Nanobody mutations against a MoaD/ThiS family protein

The binder covers a patch of a MoaD/ThiS family protein from Halobacteroidaceae where a strand, its flanking loops and the end of a helix come together. The patch mixes acidic, polar and hydrophobic side chains. All structures and effects on binding described here are computed predictions, and none has been measured.

Target sequence (possibly one domain of the protein): MKVTVRLFATLKDFFPKNQKKVLVELEAGSTVNEVVEYFGIPQTTPLIIKVNGRSGSKSTVLKDGDRVGIFPPVGGG

Starting nanobody (VHH, 112 residues): EVQLVESGGGLVQAGGSLRLSCVASGISIEYMNLAWYRQPPGNERDWVATISKKAKAYADSVKGRFTVSRDNAKNTLYLQMNSLEPEDTATYYCWDIRNRIWGQGTLVTVSS

The two are predicted to dock like this:
Amino acid sequence: MKVTVRLFATLKDFFPKNQKKVLVELEAGSTVNEVVEYFGIPQTTPLIIKVNGRSGSKSTVLKDGDRVGIFPPVGGG
Amino acid sequence: EVQLVESGGGLVQAGGSLRLSCVASGISIEYMNLAWYRQPPGNERDWVATISKKAKAYADSVKGRFTVSRDNAKNTLYLQMNSLEPEDTATYYCWDIRNRIWGQGTLVTVSS
């Protein structure tokens, strides 16, 4: 299956600069955590996850054609 | 210590094919997240492809023409490049994402 991924704000340090988005090929039944690991984002990094514009988590199971956005947490102030 | 050594570059005619190799030492390639990057003359390094244990992805410019793979027994990452174009001319680098280690690079020149 294939999902479209974007990383935002400071997480763009893990994202290729020559791409606006990345189409990631995954095994069927993969979760957002497989995307996190793929980009090399440390498991200890706090993340906000959107799948198709809706709130998700690292455990959210992905479907072919899903759109995944990953953001750093919104800080106070 | 982890080292990455690329090979297989050379001069090829447009429409041709090459296979690049990246031999890893100091760690098993099975557990690495590895990427190919390329640096065209006078430009920055651009991402080409990444492979991990369960995932792979390609830059839009190479999708359908390039295939990334690995051989765990030889501890080697491959990049199969087909339908080469002059704009694929670059020095190609292997990159270990987790350890932040570059190989020395291998030059690919595609002539028209």
């Amino acid at each position: 299956m294939k999902v479209t991924v974007r990383l935002f704000a400071t997480l763009k340090d893990f994202f290729p600069k020559n791409q606006k988005k990345v189409l990631v090929e995954l095994e069927a039944g993969s979760t957002v955590n497989e995307v996190v690991e793929y980009f090399g984002i440390p498991q200890t990094t706090p993340l906000i996850i959107k799948v198709n514009g809706r709130s998700g988590s690292k455990s959210t199971v992905l479907k072919d054609g899903d759109r995944v956005g990953i953001f750093p947490p919104v800080g106070g102030g | 210590e982890v080292q990455l050594v690329e090979s297989g570059g050379g001069l090829v005619q447009a429409g041709g094919s090459l296979r690049l190799s990246c031999v890893a030492s100091g760690i098993s390639i099975e557990y690495m997240n590895l990427a190919w990057y390329r640096q065209p003359p006078g430009n920055e390094r651009d991402w080409v492809a990444t492979i991990s244990k369960k995932a792979k992805a390609y830059a839009d410019s190479v999708k359908g023409r390039f295939t990334v793979s690995r051989d765990n027994a030889k501890n080697t990452l491959y990049l199969q490049m087909n339908s080469l174009e002059p704009e694929d001319t670059a020095t190609y680098y292997c990159w270990d994402i987790r350890n932040r280690i570059w190989g020395q690079g291998t030059l690919v020149t595609v002539s028209s």

Numbering is sequential along each chain and follows no antibody scheme. In the starting model, the binder's CDR2 lies along the target's strand around E25 and against Y38 on the helix. N33 in CDR1 reaches the backbone of target E37. In the binder's framework, W47 rests against target P16, Q19 and V22 and hydrogen bonds to N18 through its backbone, while D60 hydrogen bonds to Q19.

Each mutant is built on and compared with the baseline, the best design up to that point. All mutations are in the binder.

1. T50D/Y58R is predicted to leave the binder about as sticky toward the target as before. Both positions are in CDR2. T50 sits against target Y38, and aspartate keeps that contact while adding a hydrogen bond to the tyrosine. Y58 only grazes target L23, and arginine finds no lasting partner. Binder A57 also loses touch with target V24 and Y38, so gains and losses may cancel. The starting design remains the baseline.

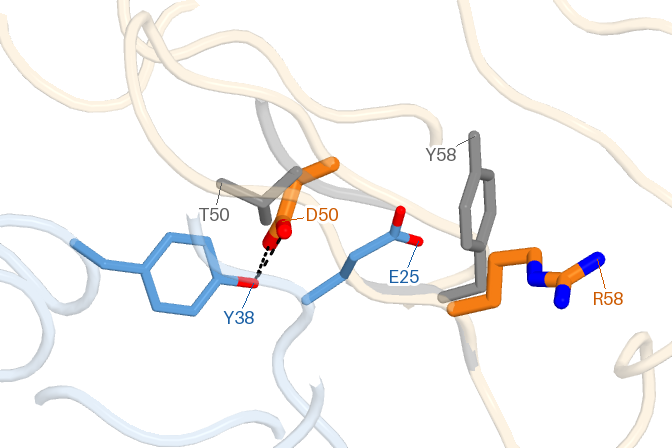
T50D/Y58R with target E25 and Y38, showing old side chains in gray, new ones in orange and target residues in blue. The close-ups each come from a single predicted structure, whose polar contacts are dashed; a bond that most other predictions lack is treated as absent in the text.

2. The complex with S52G/K54P is predicted to be looser than with the baseline. In the baseline's CDR2, S52 brushes target Y38 and K54 lies against target E27, but the mutant cannot be placed on the target with confidence. Glycine adds flexibility, while proline restricts the backbone and removes its amide hydrogen. Either could disturb the loop, and their effects cannot be separated here. Both are dropped.

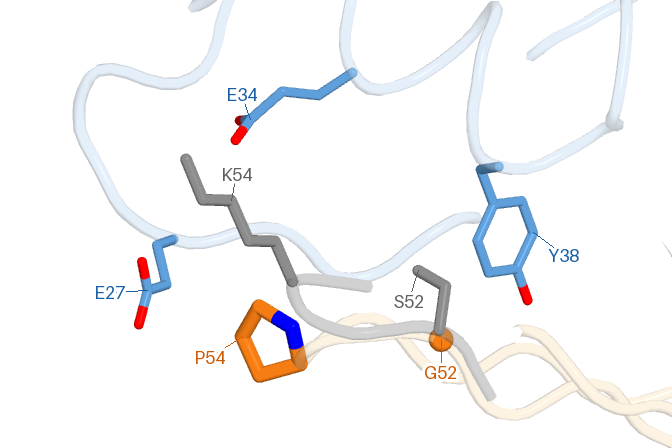
S52G/K54P with target E27, E34 and Y38.

3. With K53R, the modelled association with the target seems to hold. K53 in CDR2 has no persistent contact, and arginine only just reaches target E27. The swap preserves the positive charge at the rim of the interface, which probably explains why so little changes. The baseline keeps lysine.

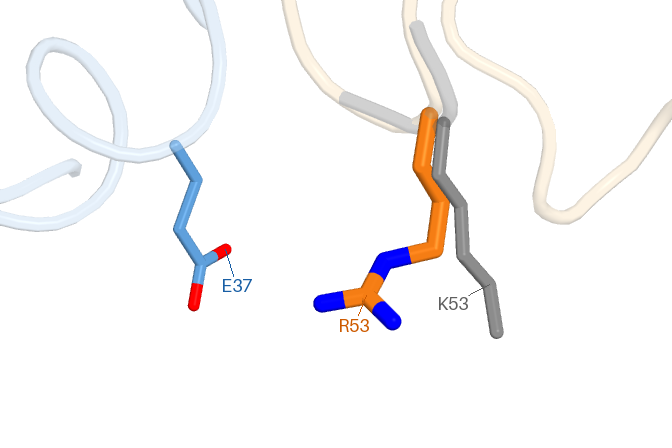
K53R with target E37.

4. K56R keeps predicted affinity about the same. K56 in CDR2 hydrogen bonds to target E25, backbone to backbone, and also lies against that residue. Arginine preserves the backbone bond and forms a salt bridge with the glutamate. Both side chains are long and positive, and they appear to suit this acidic neighbor about equally. The mutation is not kept.

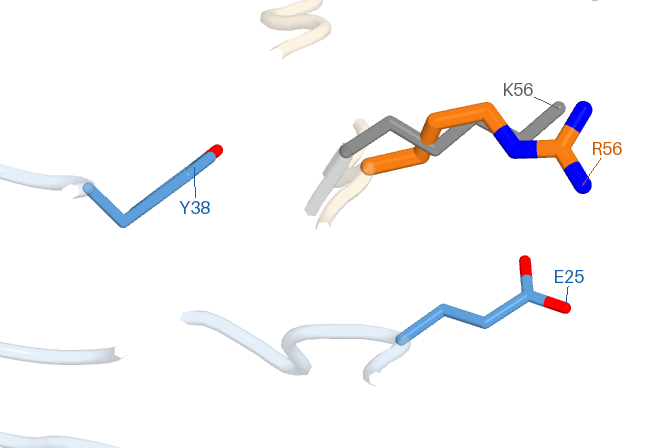
K56R with target E25 and Y38.

5. For T50D alone, the predicted effect on binding is unfavorable. As in mutant 1, aspartate touches target Y38 and hydrogen bonds to it, but here binder K54 and K56 lose their packing against target E27 and E25. An added negative charge may be poorly suited to this acidic surface. Y58R may have offset that cost in mutant 1, although no contact of the arginine accounts for it. T50 stays.

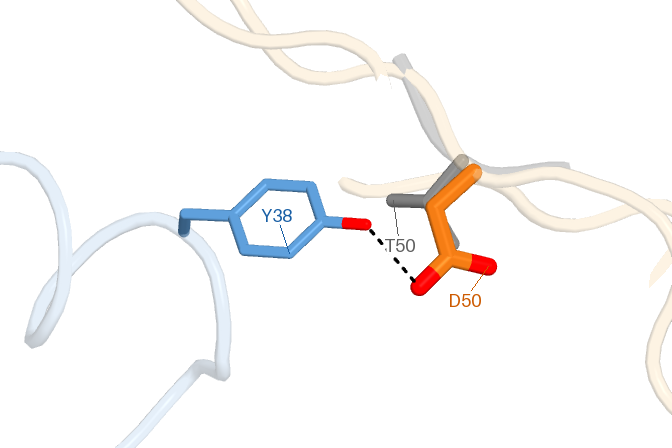
T50D with target Y38.

6. K56N makes the binder less sticky toward the target in the model. The backbone hydrogen bond to target E25 survives, but the shorter, neutral asparagine no longer lies against the glutamate. Together with mutant 4, this suggests that the side chain contributes through length, positive charge or both. K56 is retained.

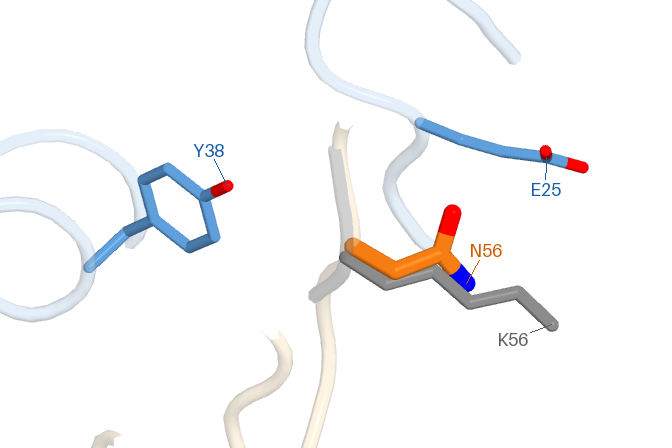
K56N with target E25 and Y38.

7. S52A/I97V is expected to give a tighter complex than the baseline. In CDR2, serine's glancing contact with target Y38 becomes firmer packing with alanine, whose methyl group suits an aromatic ring. In CDR3, I97 skims target Y38, F39 and G40, whereas the smaller valine skims only F39 and G40. Binder N33 also gains a hydrogen bond to the backbone of Y38. The binder may settle better against the helix, but neither mutation is tested alone, so the credit belongs to the pair. This mutant becomes the baseline.

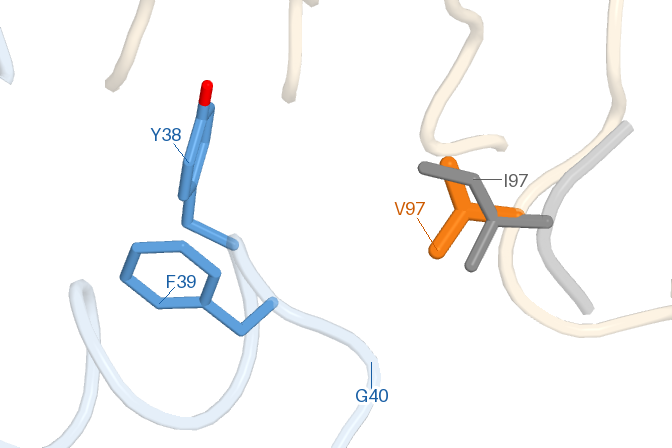
I97V with target Y38, F39 and G40.

8. With A57G, the predicted association improves. A57 in CDR2 rests against target V24 and Y38. Glycine gives up that packing and instead hydrogen bonds to Y38 through its backbone. Removing the methyl group plausibly lets the main chain approach the tyrosine. The gain comes even though binder A52 loses its packing against Y38 and N33 loses its bond to the Y38 backbone. A57G joins S52A/I97V in the baseline.

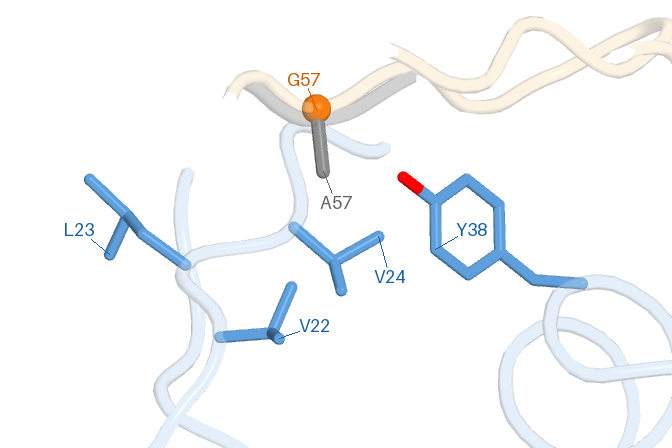
A57G with target V22, L23, V24 and Y38.

9. R98N leaves computed affinity essentially unchanged. Neither arginine nor asparagine at this CDR3 position holds a contact with the target in these models, so removing the charge appears to cost little. The baseline keeps R98.

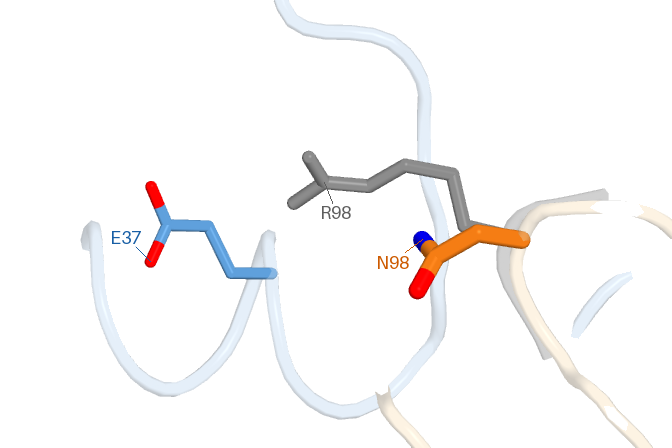
R98N with target E37.

10. The prediction for T50I is strongly unfavorable. T50 lies against target Y38, and with isoleucine the model finds no reliable binding arrangement. Isoleucine branches like threonine but is larger and has no hydroxyl. Given the result with aspartate as well, the position seems to need a small, uncharged polar side chain, though no dependable structure shows why. The mutation is discarded.

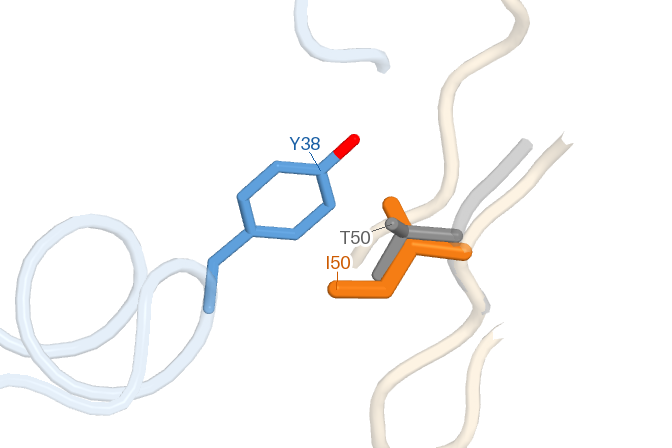
T50I with target Y38.

11. G57F is predicted to make the binder far less sticky toward the target. The backbone of G57 hydrogen bonds to target Y38, whereas the phenylalanine mutant has no well-defined position on the target. Nearby target V24 and Y38 offer hydrophobic surface, but a site that favors glycine over alanine probably has no room for a ring. G57 stays.

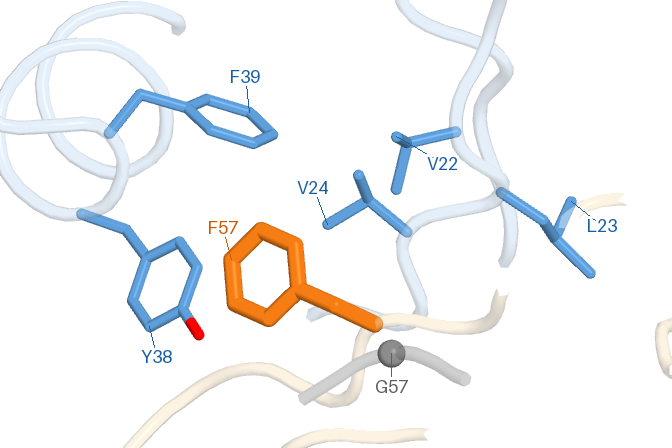
G57F with target V22, L23, V24, Y38 and F39.

12. The modelled complex with N33V is likely tighter than with the baseline. N33 in CDR1 hydrogen bonds to the backbone of target E37. Valine cannot make that bond and instead nestles against target Y38, while binder T50 gains a hydrogen bond from its backbone to the same tyrosine. A compact hydrophobic group against the ring appears to be worth more than the lost polar contact. N33V is carried into the baseline.

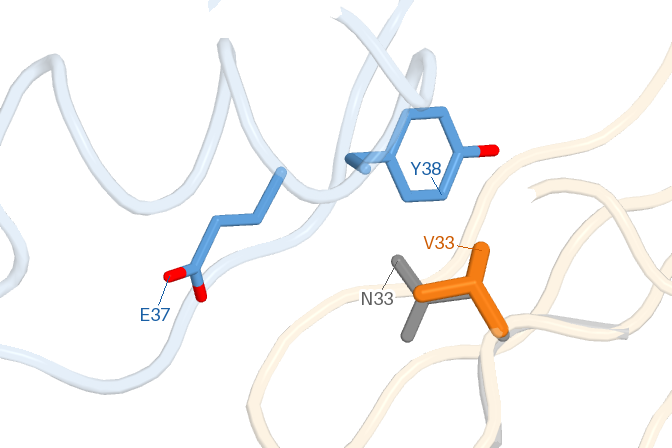
N33V with target E37 and Y38.

13. With Y58S/R98N, the association is predicted to hold. Serine gives up the faint contact between binder Y58 and target L23. In the current baseline R98 forms a salt bridge with target E37, and asparagine loses it without finding another partner. Both contacts therefore look dispensable, perhaps because they lie at the edge of the interface, where water competes for charged groups. Neither mutation is kept.

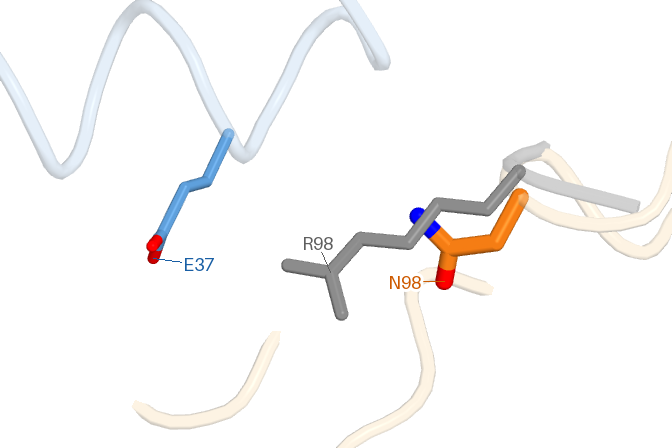
R98N with target E37.

14. G57V sharply lowers predicted affinity. Glycine's backbone bond to target Y38 gives way to a model with no trustworthy placement of the binder. Valine is much smaller than phenylalanine, but it branches right beside the main chain. The results for alanine, valine and phenylalanine all fit a close backbone approach that side chains obstruct. The baseline keeps glycine.

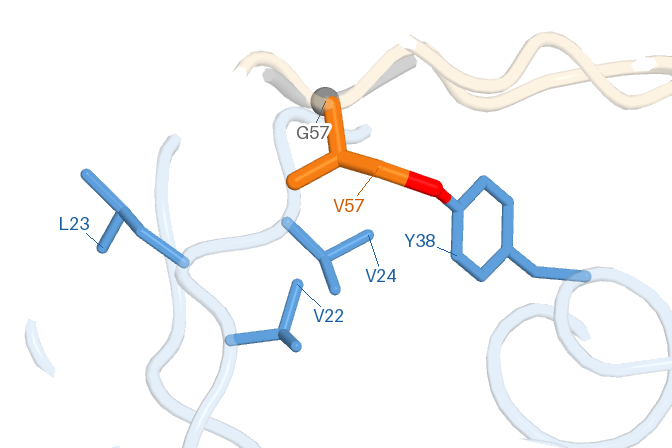
G57V with target V22, L23, V24 and Y38.

15. The computed effect of S28P/K53R on binding is neutral. Position 28 in CDR1 makes no sustained contact as either serine or proline, and position 53 just brushes target E27 as either lysine or arginine. Proline seems to be tolerated in this stretch away from the interface. The baseline is unchanged.

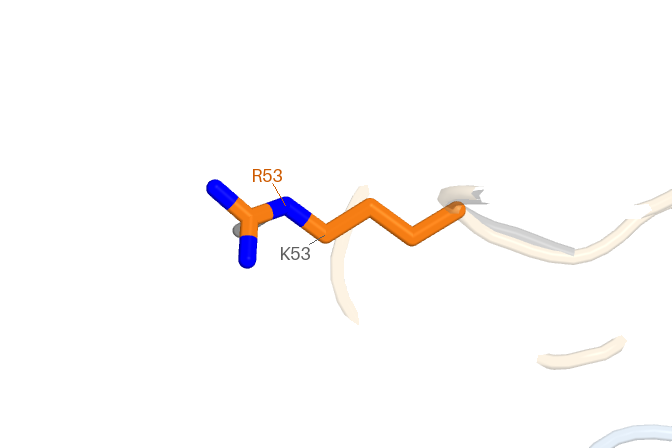
S28P/K53R at the K53R site, with no target residue close enough to be drawn.

16. K53R alone, now on the updated baseline, leaves the binder no more or less sticky in the model. Both side chains make only fleeting contact with target E27. This agrees with mutant 3 and implies that S28P has little effect of its own in mutant 15. K53 stays.

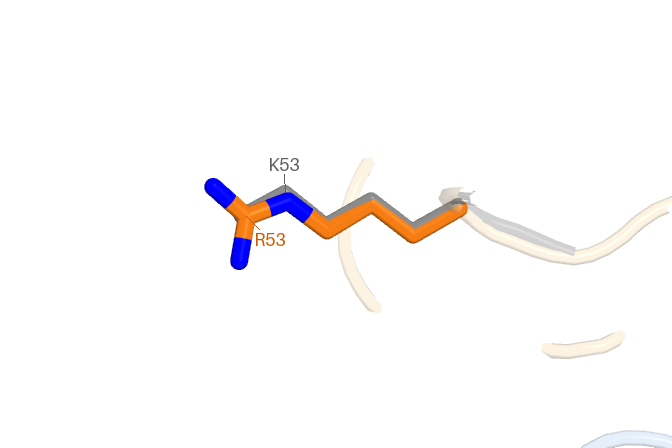
K53R, with no target residue close enough to be drawn.

17. T50Y is expected to give a much looser complex than the baseline. T50 now both touches target Y38 and hydrogen bonds to it through the backbone, while the tyrosine mutant yields no convincing complex. Tyrosine offers a hydroxyl, as threonine does, but on a large ring that probably crowds Y38. A hydroxyl alone is apparently not enough, and T50 is retained.

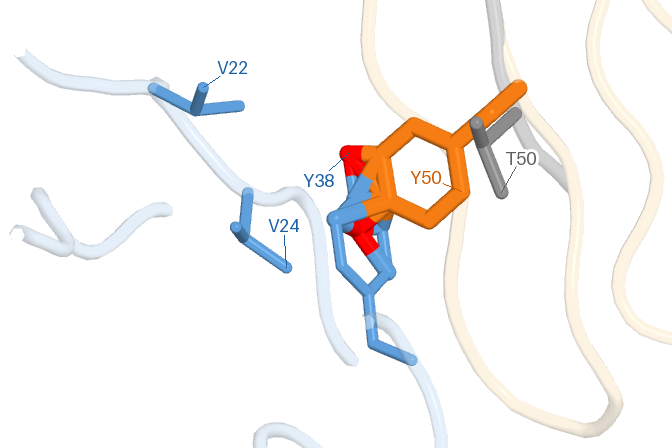
T50Y with target V22, V24 and Y38.

18. With K54R, the predicted association stays about level. In this baseline, K54 in CDR2 makes a backbone-to-backbone hydrogen bond with target E27 and lies against both E27 and E34. Arginine keeps the backbone bond and the packing against E27 and adds a salt bridge there, but loses the contact with E34. The exchange appears to be even, and lysine stays.

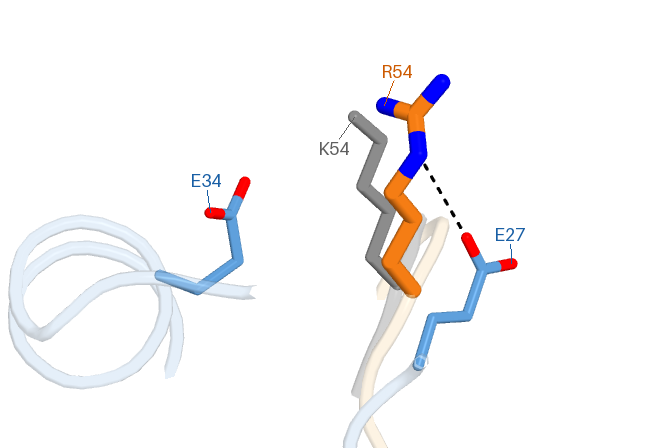
K54R with target E27 and E34.

The best design is mutant 12, which carries N33V/S52A/A57G/I97V. Its interface is modelled with confidence, and it is predicted to bind far better than the starting nanobody.

Final sequence: EVQLVESGGGLVQAGGSLRLSCVASGISIEYMVLAWYRQPPGNERDWVATIAKKAKGYADSVKGRFTVSRDNAKNTLYLQMNSLEPEDTATYYCWDVRNRIWGQGTLVTVSS

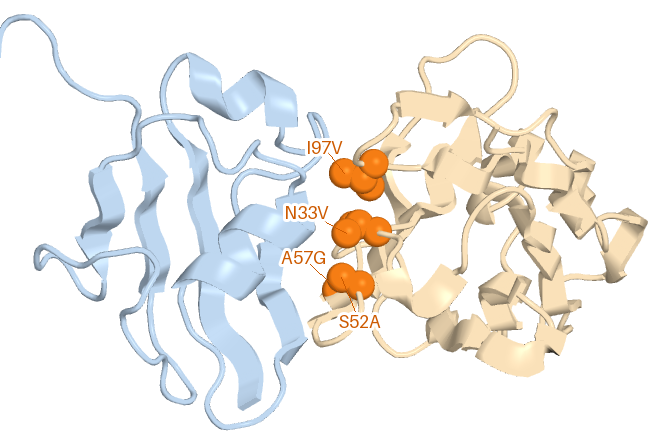
The whole final complex, with the target in pale blue, the binder in pale orange and the side chains that differ from the start as orange spheres.

On this target, the predictions favor a close fit of small residues around Y38. Binder V33, T50 and A55 lie against this tyrosine, and the backbones of T50 and G57 hydrogen bond to it. Position 33 does better with a compact hydrophobic side chain than with asparagine, position 50 with threonine than with any replacement tried, and position 57 with no side chain at all. A52 and V97 are favored as a pair.

Along target E25 and E27, the models favor backbone pairing with binder positions 56 and 54, where lysine and arginine serve about equally. The framework completes the interface, with D46 against target N18, W47 against P16, Q19 and V22, and D60 bonded to Q19. These framework positions are not varied, so their preferences remain unknown. Binder positions 28, 53, 58 and 98 tolerate the substitutions tried, and an extra salt bridge does not by itself improve predicted binding.

The predictions argue against bulk at positions 50 and 57, aspartate on its own at 50, a short neutral side chain at 56, and the combination of glycine at 52 with proline at 54.